An arginine projects from a helix of ComFB, a competence protein from Gammaproteobacteria, amid a patch of charged and nonpolar side chains. This patch is the target site for an antibody Fv. All structures and binding effects here are computed, not measured, and may be mistaken.

Target, possibly one domain of the protein: MVLRDTFMFEYEPTFSTDDLLNVSEVIVLSEIERLRQENHPDLPQTDIGLQDVAAIALNNMPPKYICSPIDKASPGEELRKEMDDLRRYARRQILKAIKRVKAHPHD

Starting Fv: VH: QVQLQQPGAELVKPGASVKLSCKASGYTFIYLDLHWVKQRPGRGLEWIGRIEPHLGTTKYNEKFKSKATLTVDKPSSTAYMQLSSLTSEDSAVYYCARDIDGLMAEYDYWGQGTTVTVSS VL: QAVVTQESALTTSPGETVTLTCRSSTGAVTTSNSANWVQEKPDHLFTGLIGGTSNRFPGVPARFSGSLIGNKAALTITGAQTEDEAIYFCALSYEDVAVFGGGTKLTVL

Predicted structure:
């Protein structure tokens, strides 16, 4: 069932959001793609299954927003260390999500 | 530089409770788990439990489930362990340790420990 | 409830290679147990050496290595130094629960 009308919002941004980036989202999607290319045996093969894994993992991720084009292109040493820690955290959330989807498939 | 700062000593009476702190610095507190470990002479190390600061999720050694309660304060980057109903068996050094993996536990940095003395 | 067993004490000499072992009461130690090695020096100074069976933490001297030997986790010190005199603890993970060994006192004479 699609409830698109309940998610329509009164205001749409007219300012640019092109440089507004949630690093957690980028990392989760990137790590799922890495597992796909590595043929992880428990990773869903369908787009629906992959989206379920991503949604579960993302809902458990801490937000990490950046909006600096310089930090996006050339992160400093402190940001790189933080991103490495966040990537490890994302891997944990993805593996938990995979187990949950395997146990409760949308079949 | 990663640091886990613990108070050096706590003197407490039997039957009371104590709340031990572990203040983290040098990394993003909410991304990595913290574990708590008990050391008594001749008893080696005993794993008490772990906490994931972002979601507050905990896991306890069954031996300590009714003894220890793990919490965090995210704004101050501080983990806490409350020990209840203290007895002489609780006199020990208590450490916090950082886990860089979360699934397969990898303890890289340790606090210097808090010596808890339960006076009779 | 698993029991993790280590040698209570070992003696070596500077320049020698020494291996400390870590045994599980539940069976062979595998990479799923994520063996950790932690060094304790005087005044409760704990330093992580090895995690994930063989992953040396940054700043840990290269003479320390972790492996699986037979049914045990092992910490090998290749070319022991007098400063390596310490107590060494291993920890094994069983899913999301950890169990520490009793520690090995290493004497370097």
């Amino acid at each position: 069932m699609v409830l698109r009308d309940t998610f329509m919002f009164e205001y749409e941004p007219t300012f640019s959001t092109d440089d507004l980036l949630n690093v957690s989202e980028v990392i989760v999607l990137s790590e799922i793609e890495r597992l796909r290319q590595e043929n992880h045996p428990d990773l869903p093969q369908t787009d629906i299954g992959l989206q379920d894994v991503a949604a579960i993992a993302l809902n458990n991720m801490p937000p990490k927003y950046i909006c600096s084009p310089i930090d996006k292109a050339s992160p400093g040493e402190e940001l790189r260390k933080e991103m490495d820690d966040l990537r490890r955290y994302a891997r944990r959330q993805i593996l938990k999500a995979i187990k949950r989807v395997k146990a409760h498939p949308h079949d | 530089q990663v640091q886990l700062q613990q108070p050096g000593a706590e003197l407490v009476k039997p039957g009371a409770s104590v709340k031990l702190s572990c203040k983290a610095s040098g990394y993003t507190f909410i991304y990595l788990d913290l574990h708590w470990v008990k050391q008594r002479p001749g008893r080696g190390l005993e794993w008490i439990g772990r906490i994931e600061p972002h979601l507050g999720t905990t896991k306890y050694n069954e031996k300590f489930k009714s003894k220890a309660t793990l919490t965090v304060d995210k704004p101050s980057s501080t983990a806490y362990m409350q020990l209840s109903s203290l007895t002489s068996e609780d006199s020990a050094v208590y450490y916090c340790a950082r886990d860089i993996d979360g699934l397969m536990a990898e303890y890289d940095y340790w606090g210097q420990g808090t010596t808890v003395t339960v006076s009779s | 409830q698993a029991v993790v067993t280590q040698e209570s004490a070992l003696t070596t000499s500077p320049g020698e290679t020494v291996t400390l072992t870590c045994r599980s009461s539940t069976g062979a130690v595998t990479t799923s147990n994520s063996a950790n090695w932690v060094q304790e020096k005087p005044d409760h100074l704990f330093t992580g050496l090895i995690g994930g069976t063989s992953n040396r933490f940054p700043g840990v001297p290269a003479r320390f290595s972790g492996s699986l030997i037979g049914n045990k986790a092992a910490l090998t010190i290749t070319g022991a130094q007098t400063e390596d005199e310490a107590i060494y603890f291993c920890a094994l993970s069983y899913e999301d629960v950890a169990v520490f060994g009793g520690g090995t006192k290493l004497t370097v004479l």

Numbering runs sequentially along each chain. Antibody residues are marked VH or VL, and unmarked residues belong to the target. The arginine, R92, forms a salt bridge with VH D33 and a hydrogen bond with the backbone of VH G102, and it lies near the like-charged VH R50. The starting Fv is the first baseline.

## Variant 1

The first mutations are VH Y27L+L32V+L55S. VH Y27 grazes D85, VH L32 rests against it, and VH L55 lies on N60. Predicted binding goes down.

None of the replacements keeps a steady contact, and VH G102 loses its hydrogen bond. VH T28, E52 and I100 gain contacts with D85, R92 and R88, respectively, but these apparently cannot make up for three smaller side chains.

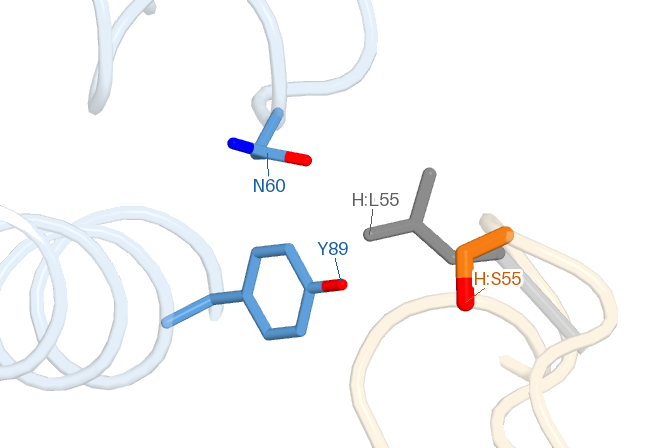
VH L55S is shown near N60 and Y89, with the old side chain gray, the new one orange and target residues blue. In every panel, a dashed line is a polar contact in that particular model; the text follows the consensus of the predictions, so the two can differ.

## Variant 2

In VH H54I+I100Q, the histidine being replaced hydrogen-bonds to the N60 backbone and packs against M61, P62 and Y89. VH I100 only brushes R88. Against the baseline, the prediction is far worse.

No reliable binding pose emerges. Isoleucine, which branches close to the backbone, may fit poorly at VH 54, or glutamine may be too polar for VH 100.

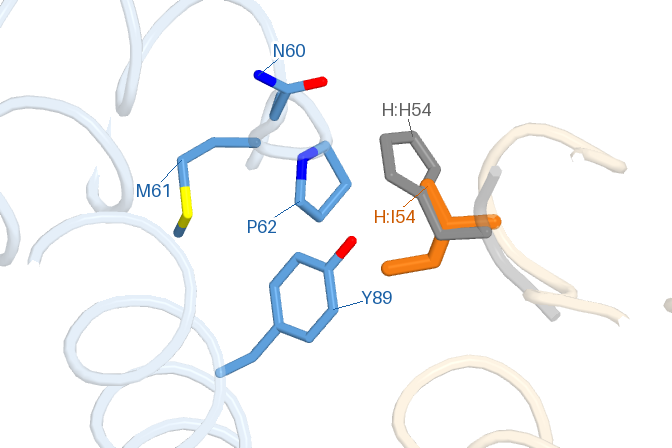
VH H54I is shown with N60, M61, P62 and Y89.

## Variant 3

Consider VH I30L+L103P. VH I30 has little contact with P62, while VH L103 lies against R92 and L95. Predicted affinity is greatly lowered.

The Fv cannot be placed with confidence. Proline is the likelier cause, since it shortens a packing side chain and constrains the CDR-H3 backbone.

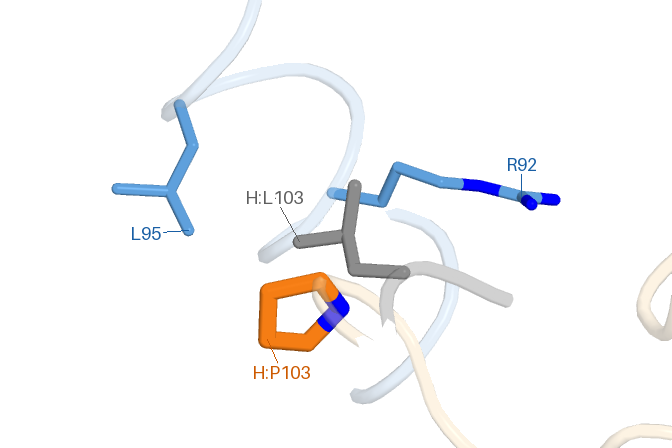
VH L103P is shown with R92 and L95.

## Variant 4

VH E52G+L103T replaces the same leucine, along with a glutamate that packs against Y89 and hydrogen-bonds to it. Computed binding falls sharply.

The pose is again uncertain. Glycine has no side chain to offer Y89, and threonine offers L95 less nonpolar surface, so either mutation could be responsible.

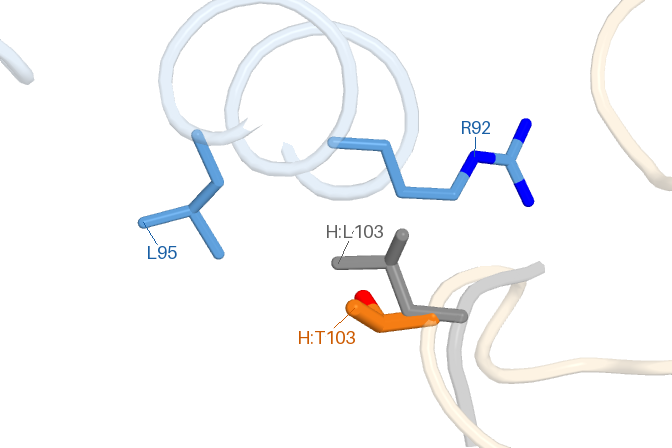
VH L103T is shown with R92 and L95.

## Variant 5

Next comes VH Y31V+D33N+L55I. VH Y31 packs against P62, E82, D85 and L86 and hydrogen-bonds to E82, VH D33 pairs with R92, and VH L55 touches N60. The variant is predicted to be worse than the baseline.

No dependable complex is found. Valine cannot span the tyrosine's partners and asparagine lacks the charge for a salt bridge, both plausible costs.

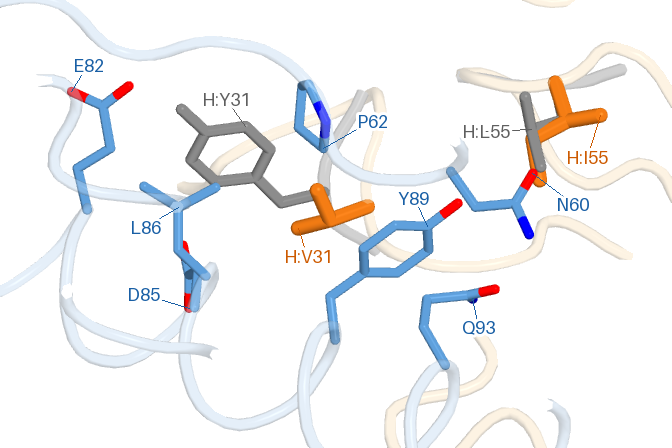
VH Y31V+L55I is shown with target residues including N60, P62, E82, D85 and L86.

## Variant 6

Take VH Y31A+L55I, which alters the same broadly packed tyrosine and the leucine on N60. Modelled affinity is much lower than the baseline's.

The binding geometry stays unresolved. Losing the aromatic ring is a likely reason, although both tyrosine replacements come with VH L55I, so its share is unknown.

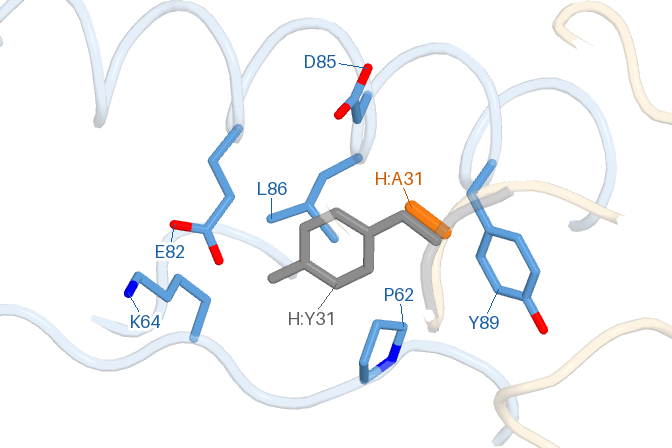
VH Y31A is shown with target residues including P62, E82, D85 and L86.

## Variant 7

VH L32I+D33E+I100D changes the leucine on D85, the aspartate paired with R92 and the isoleucine near R88. Predicted binding drops steeply.

There is no trustworthy pose to inspect. Glutamate keeps the charge but may be too long for the salt bridge, and changes in shape at VH 32 or polarity at VH 100 could matter as much.

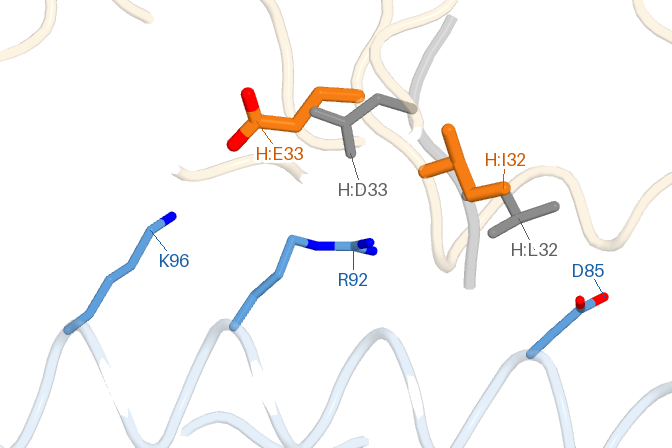
VH L32I+D33E is shown with D85, R92 and K96.

## Variant 8

In VH L55Y+L103W, aromatic residues replace the leucine on N60 and the leucine on R92 and L95. The computed result is far worse than the baseline.

No convincing pose results, perhaps because one or both rings are too bulky. Smaller and larger replacements at VH 103 have now fared poorly, though never as single mutations.

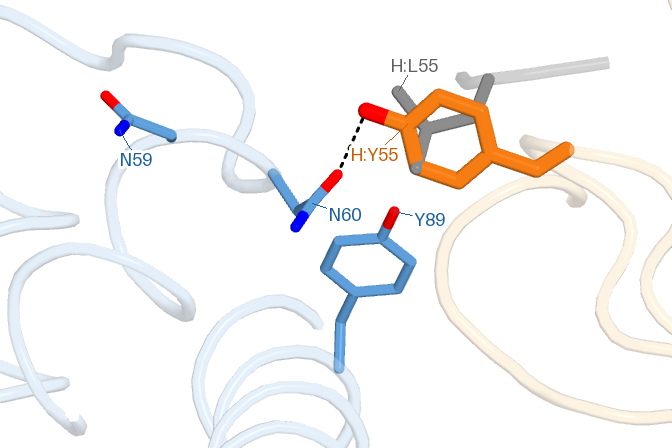
VH L55Y is shown with N59, N60 and Y89.

## Variant 9

Consider VH L32F+I100L, where the old leucine rests on D85 and the old isoleucine hardly reaches R88. Predicted affinity is raised, and this variant becomes the baseline.

VH F32 keeps the D85 contact, and VH L100 packs against R88. VH I30 settles onto P62, while VH E52 gains a salt bridge to R92 and a hydrogen bond to Q93. Charged side chains have hydrocarbon stems, and the new pair probably covers those of D85 and R88 better.

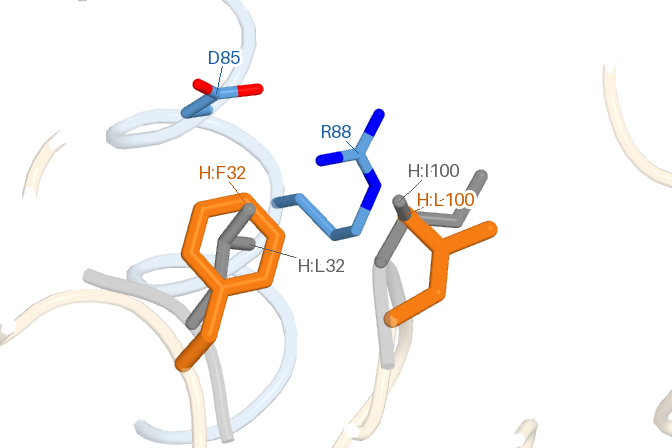
VH L32F+I100L is shown with D85 and R88.

## Variant 10

VH H54L+L55K replaces the histidine that bonds to the N60 backbone and touches M61, P62 and Y89, together with the leucine on N60. Computed binding goes up, and both mutations join the baseline.

VH L54 packs against P62 and Y89. VH K55 hydrogen-bonds to Y89 and to both the backbone and side chain of N60. The pair seems to divide the histidine's work, with leucine packing and lysine donating hydrogen bonds. Elsewhere, VH T28 engages D85, while VH I30 leaves P62, VH Y31 stops packing on E82 and VH E52 releases Q93.

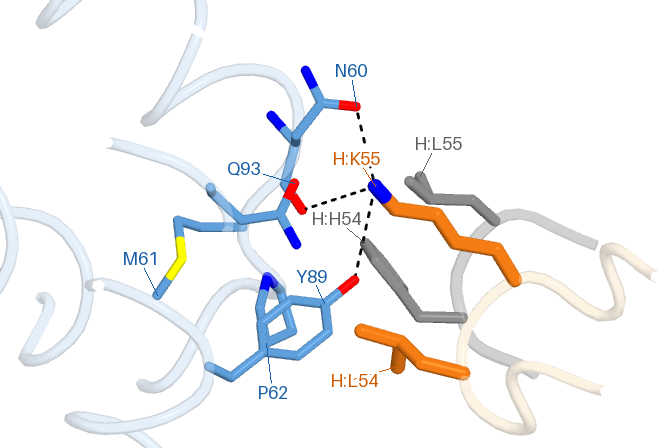
VH H54L+L55K is shown with N60, M61, P62, Y89 and Q93.

## Variant 11

VH I30R+A105L+Y107L changes three residues that have no steady target contact in the baseline. The prediction is better, and all three mutations are carried forward.

VH R30 forms a salt bridge with E82, despite lying near the positive K64. VH Y31 loses packing on Y89, and VH K55 loses its hydrogen bond to that residue. The new charge pair is the most visible explanation, but the two leucines, which make no steady contact, could act through the shape of CDR-H3.

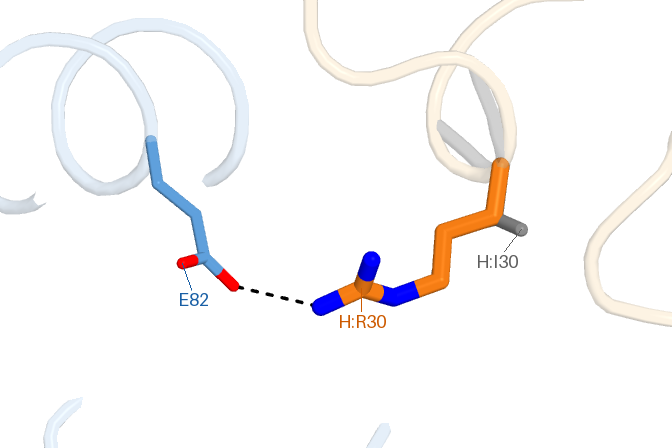
VH I30R is shown with E82.

## Variant 12

Now take VH L34M + VL S34G. Neither original residue holds a contact with the target. Predicted affinity is essentially unchanged, and the baseline is kept.

The replacements also stay clear of the target, which probably explains the lack of effect.

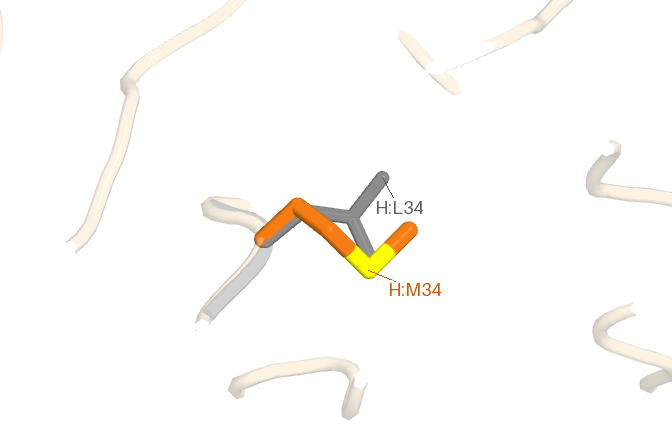
VH L34M is shown with no target residue close enough to draw.

## Variant 13

VH K55L+L100I+L107Y restores three starting residues. VH K55 hydrogen-bonds to N60 and lies near the like-charged K96, VH L100 packs against R88, and VH L107 has no steady contact. Predicted binding goes down sharply.

VH L55 only skims N60 and Y89, while VH I100 still packs against R88 and VH Y107 remains out of contact. VH Y31 regains Y89 but loses its hydrogen bond to E82. The two lost hydrogen bonds may explain much of the decline.

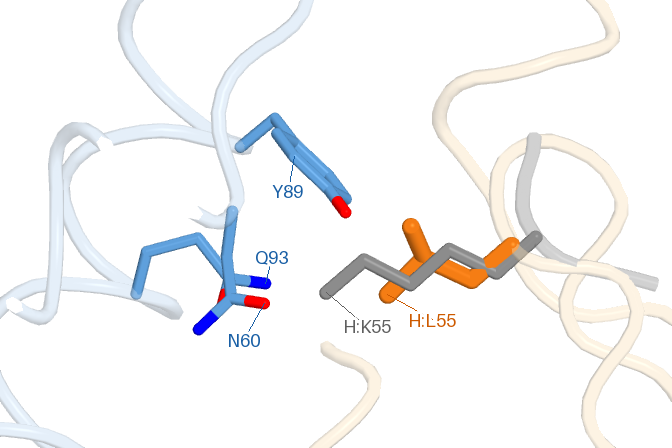
VH K55L is shown with N60, Y89 and Q93.

## Variant 14

In VH E52V+D101P, the old glutamate bonds to Y89 and pairs with R92, which the old aspartate barely reaches. The modelled outcome is far worse than the baseline.

No pose can be assigned with confidence. Valine can make neither polar interaction, and proline may also distort CDR-H3.

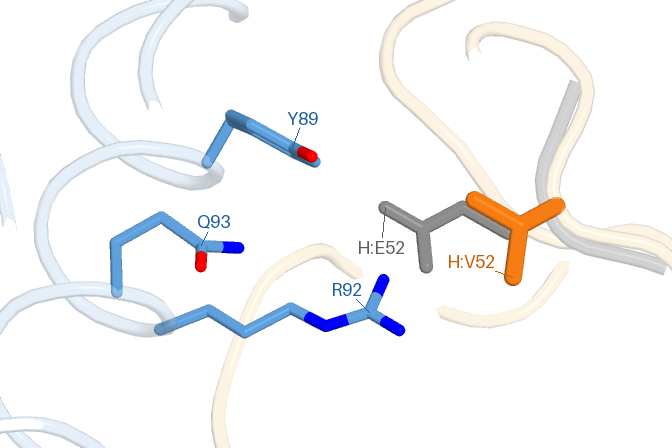
VH E52V, laid onto the baseline's pose, is shown with Y89, R92 and Q93.

## Variant 15

Consider VH R30H+E52D. The arginine pairs with E82 near K64, and the glutamate holds Y89 and R92. Predicted affinity is greatly lowered.

VH H30 merely grazes Y89, and VH D52 barely reaches Y89 and R92. VH Y31 packs on Y89 again and VH K55 moves away from K96, but both salt bridges are gone. Aspartate retains the charge, which suggests that reach matters too.

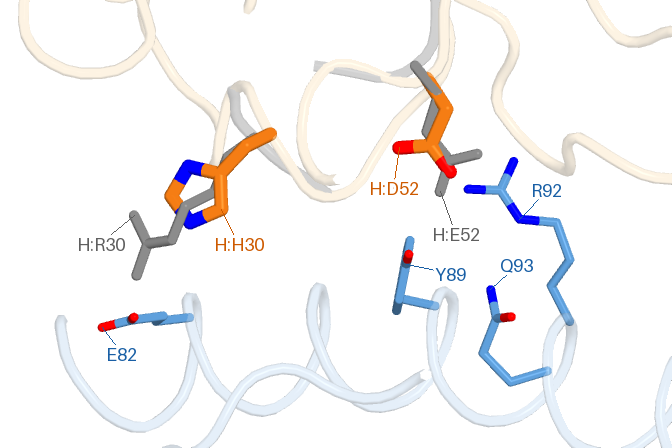
VH R30H+E52D is shown with E82, Y89, R92 and Q93.

## What the site favors

The best design is variant 11, carrying VH I30R+L32F+H54L+L55K+I100L+A105L+Y107L. It has a confidently modelled interface and is predicted to bind far better than the starting Fv.

Final Fv: VH: QVQLQQPGAELVKPGASVKLSCKASGYTFRYFDLHWVKQRPGRGLEWIGRIEPLKGTTKYNEKFKSKATLTVDKPSSTAYMQLSSLTSEDSAVYYCARDLDGLMLELDYWGQGTTVTVSS VL: QAVVTQESALTTSPGETVTLTCRSSTGAVTTSNSANWVQEKPDHLFTGLIGGTSNRFPGVPARFSGSLIGNKAALTITGAQTEDEAIYFCALSYEDVAVFGGGTKLTVL

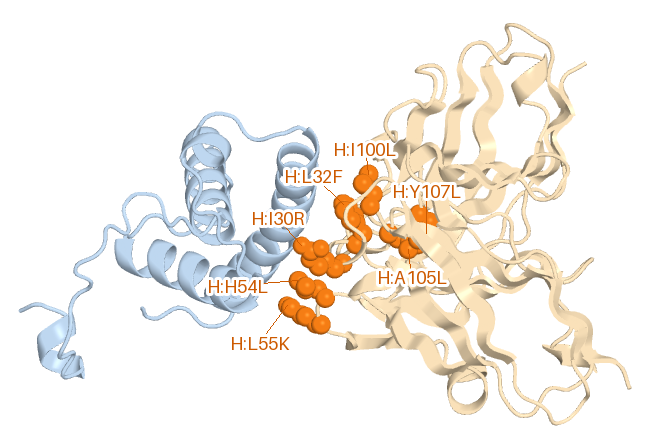
The final complex is shown with the target pale blue, the Fv pale orange and side chains that differ from the start as orange spheres.

VH carries the interface. The predictions favor acidic partners for R92, with aspartate at VH 33 and glutamate at VH 52, the latter also bonding to Y89. They favor long basic side chains at VH 30, to reach E82, and at VH 55, to hydrogen-bond with N60. VH T28 adds hydrogen bonds to D85.

For packing, they favor tyrosine at VH 31 across E82, D85 and L86, and phenylalanine at VH 32 on D85 and R88. Leucine suits VH 54 on P62 and Y89, VH 100 on R88, and VH 103 on R92, L95 and K96.

The predictions disfavor shrinking VH Y31, altering the two acids, replacing VH L103, making VH 100 polar, and placing β-branched residues at VH 32 or 54 or proline in CDR-H3. Because every variant combines mutations, each of these preferences remains an inference.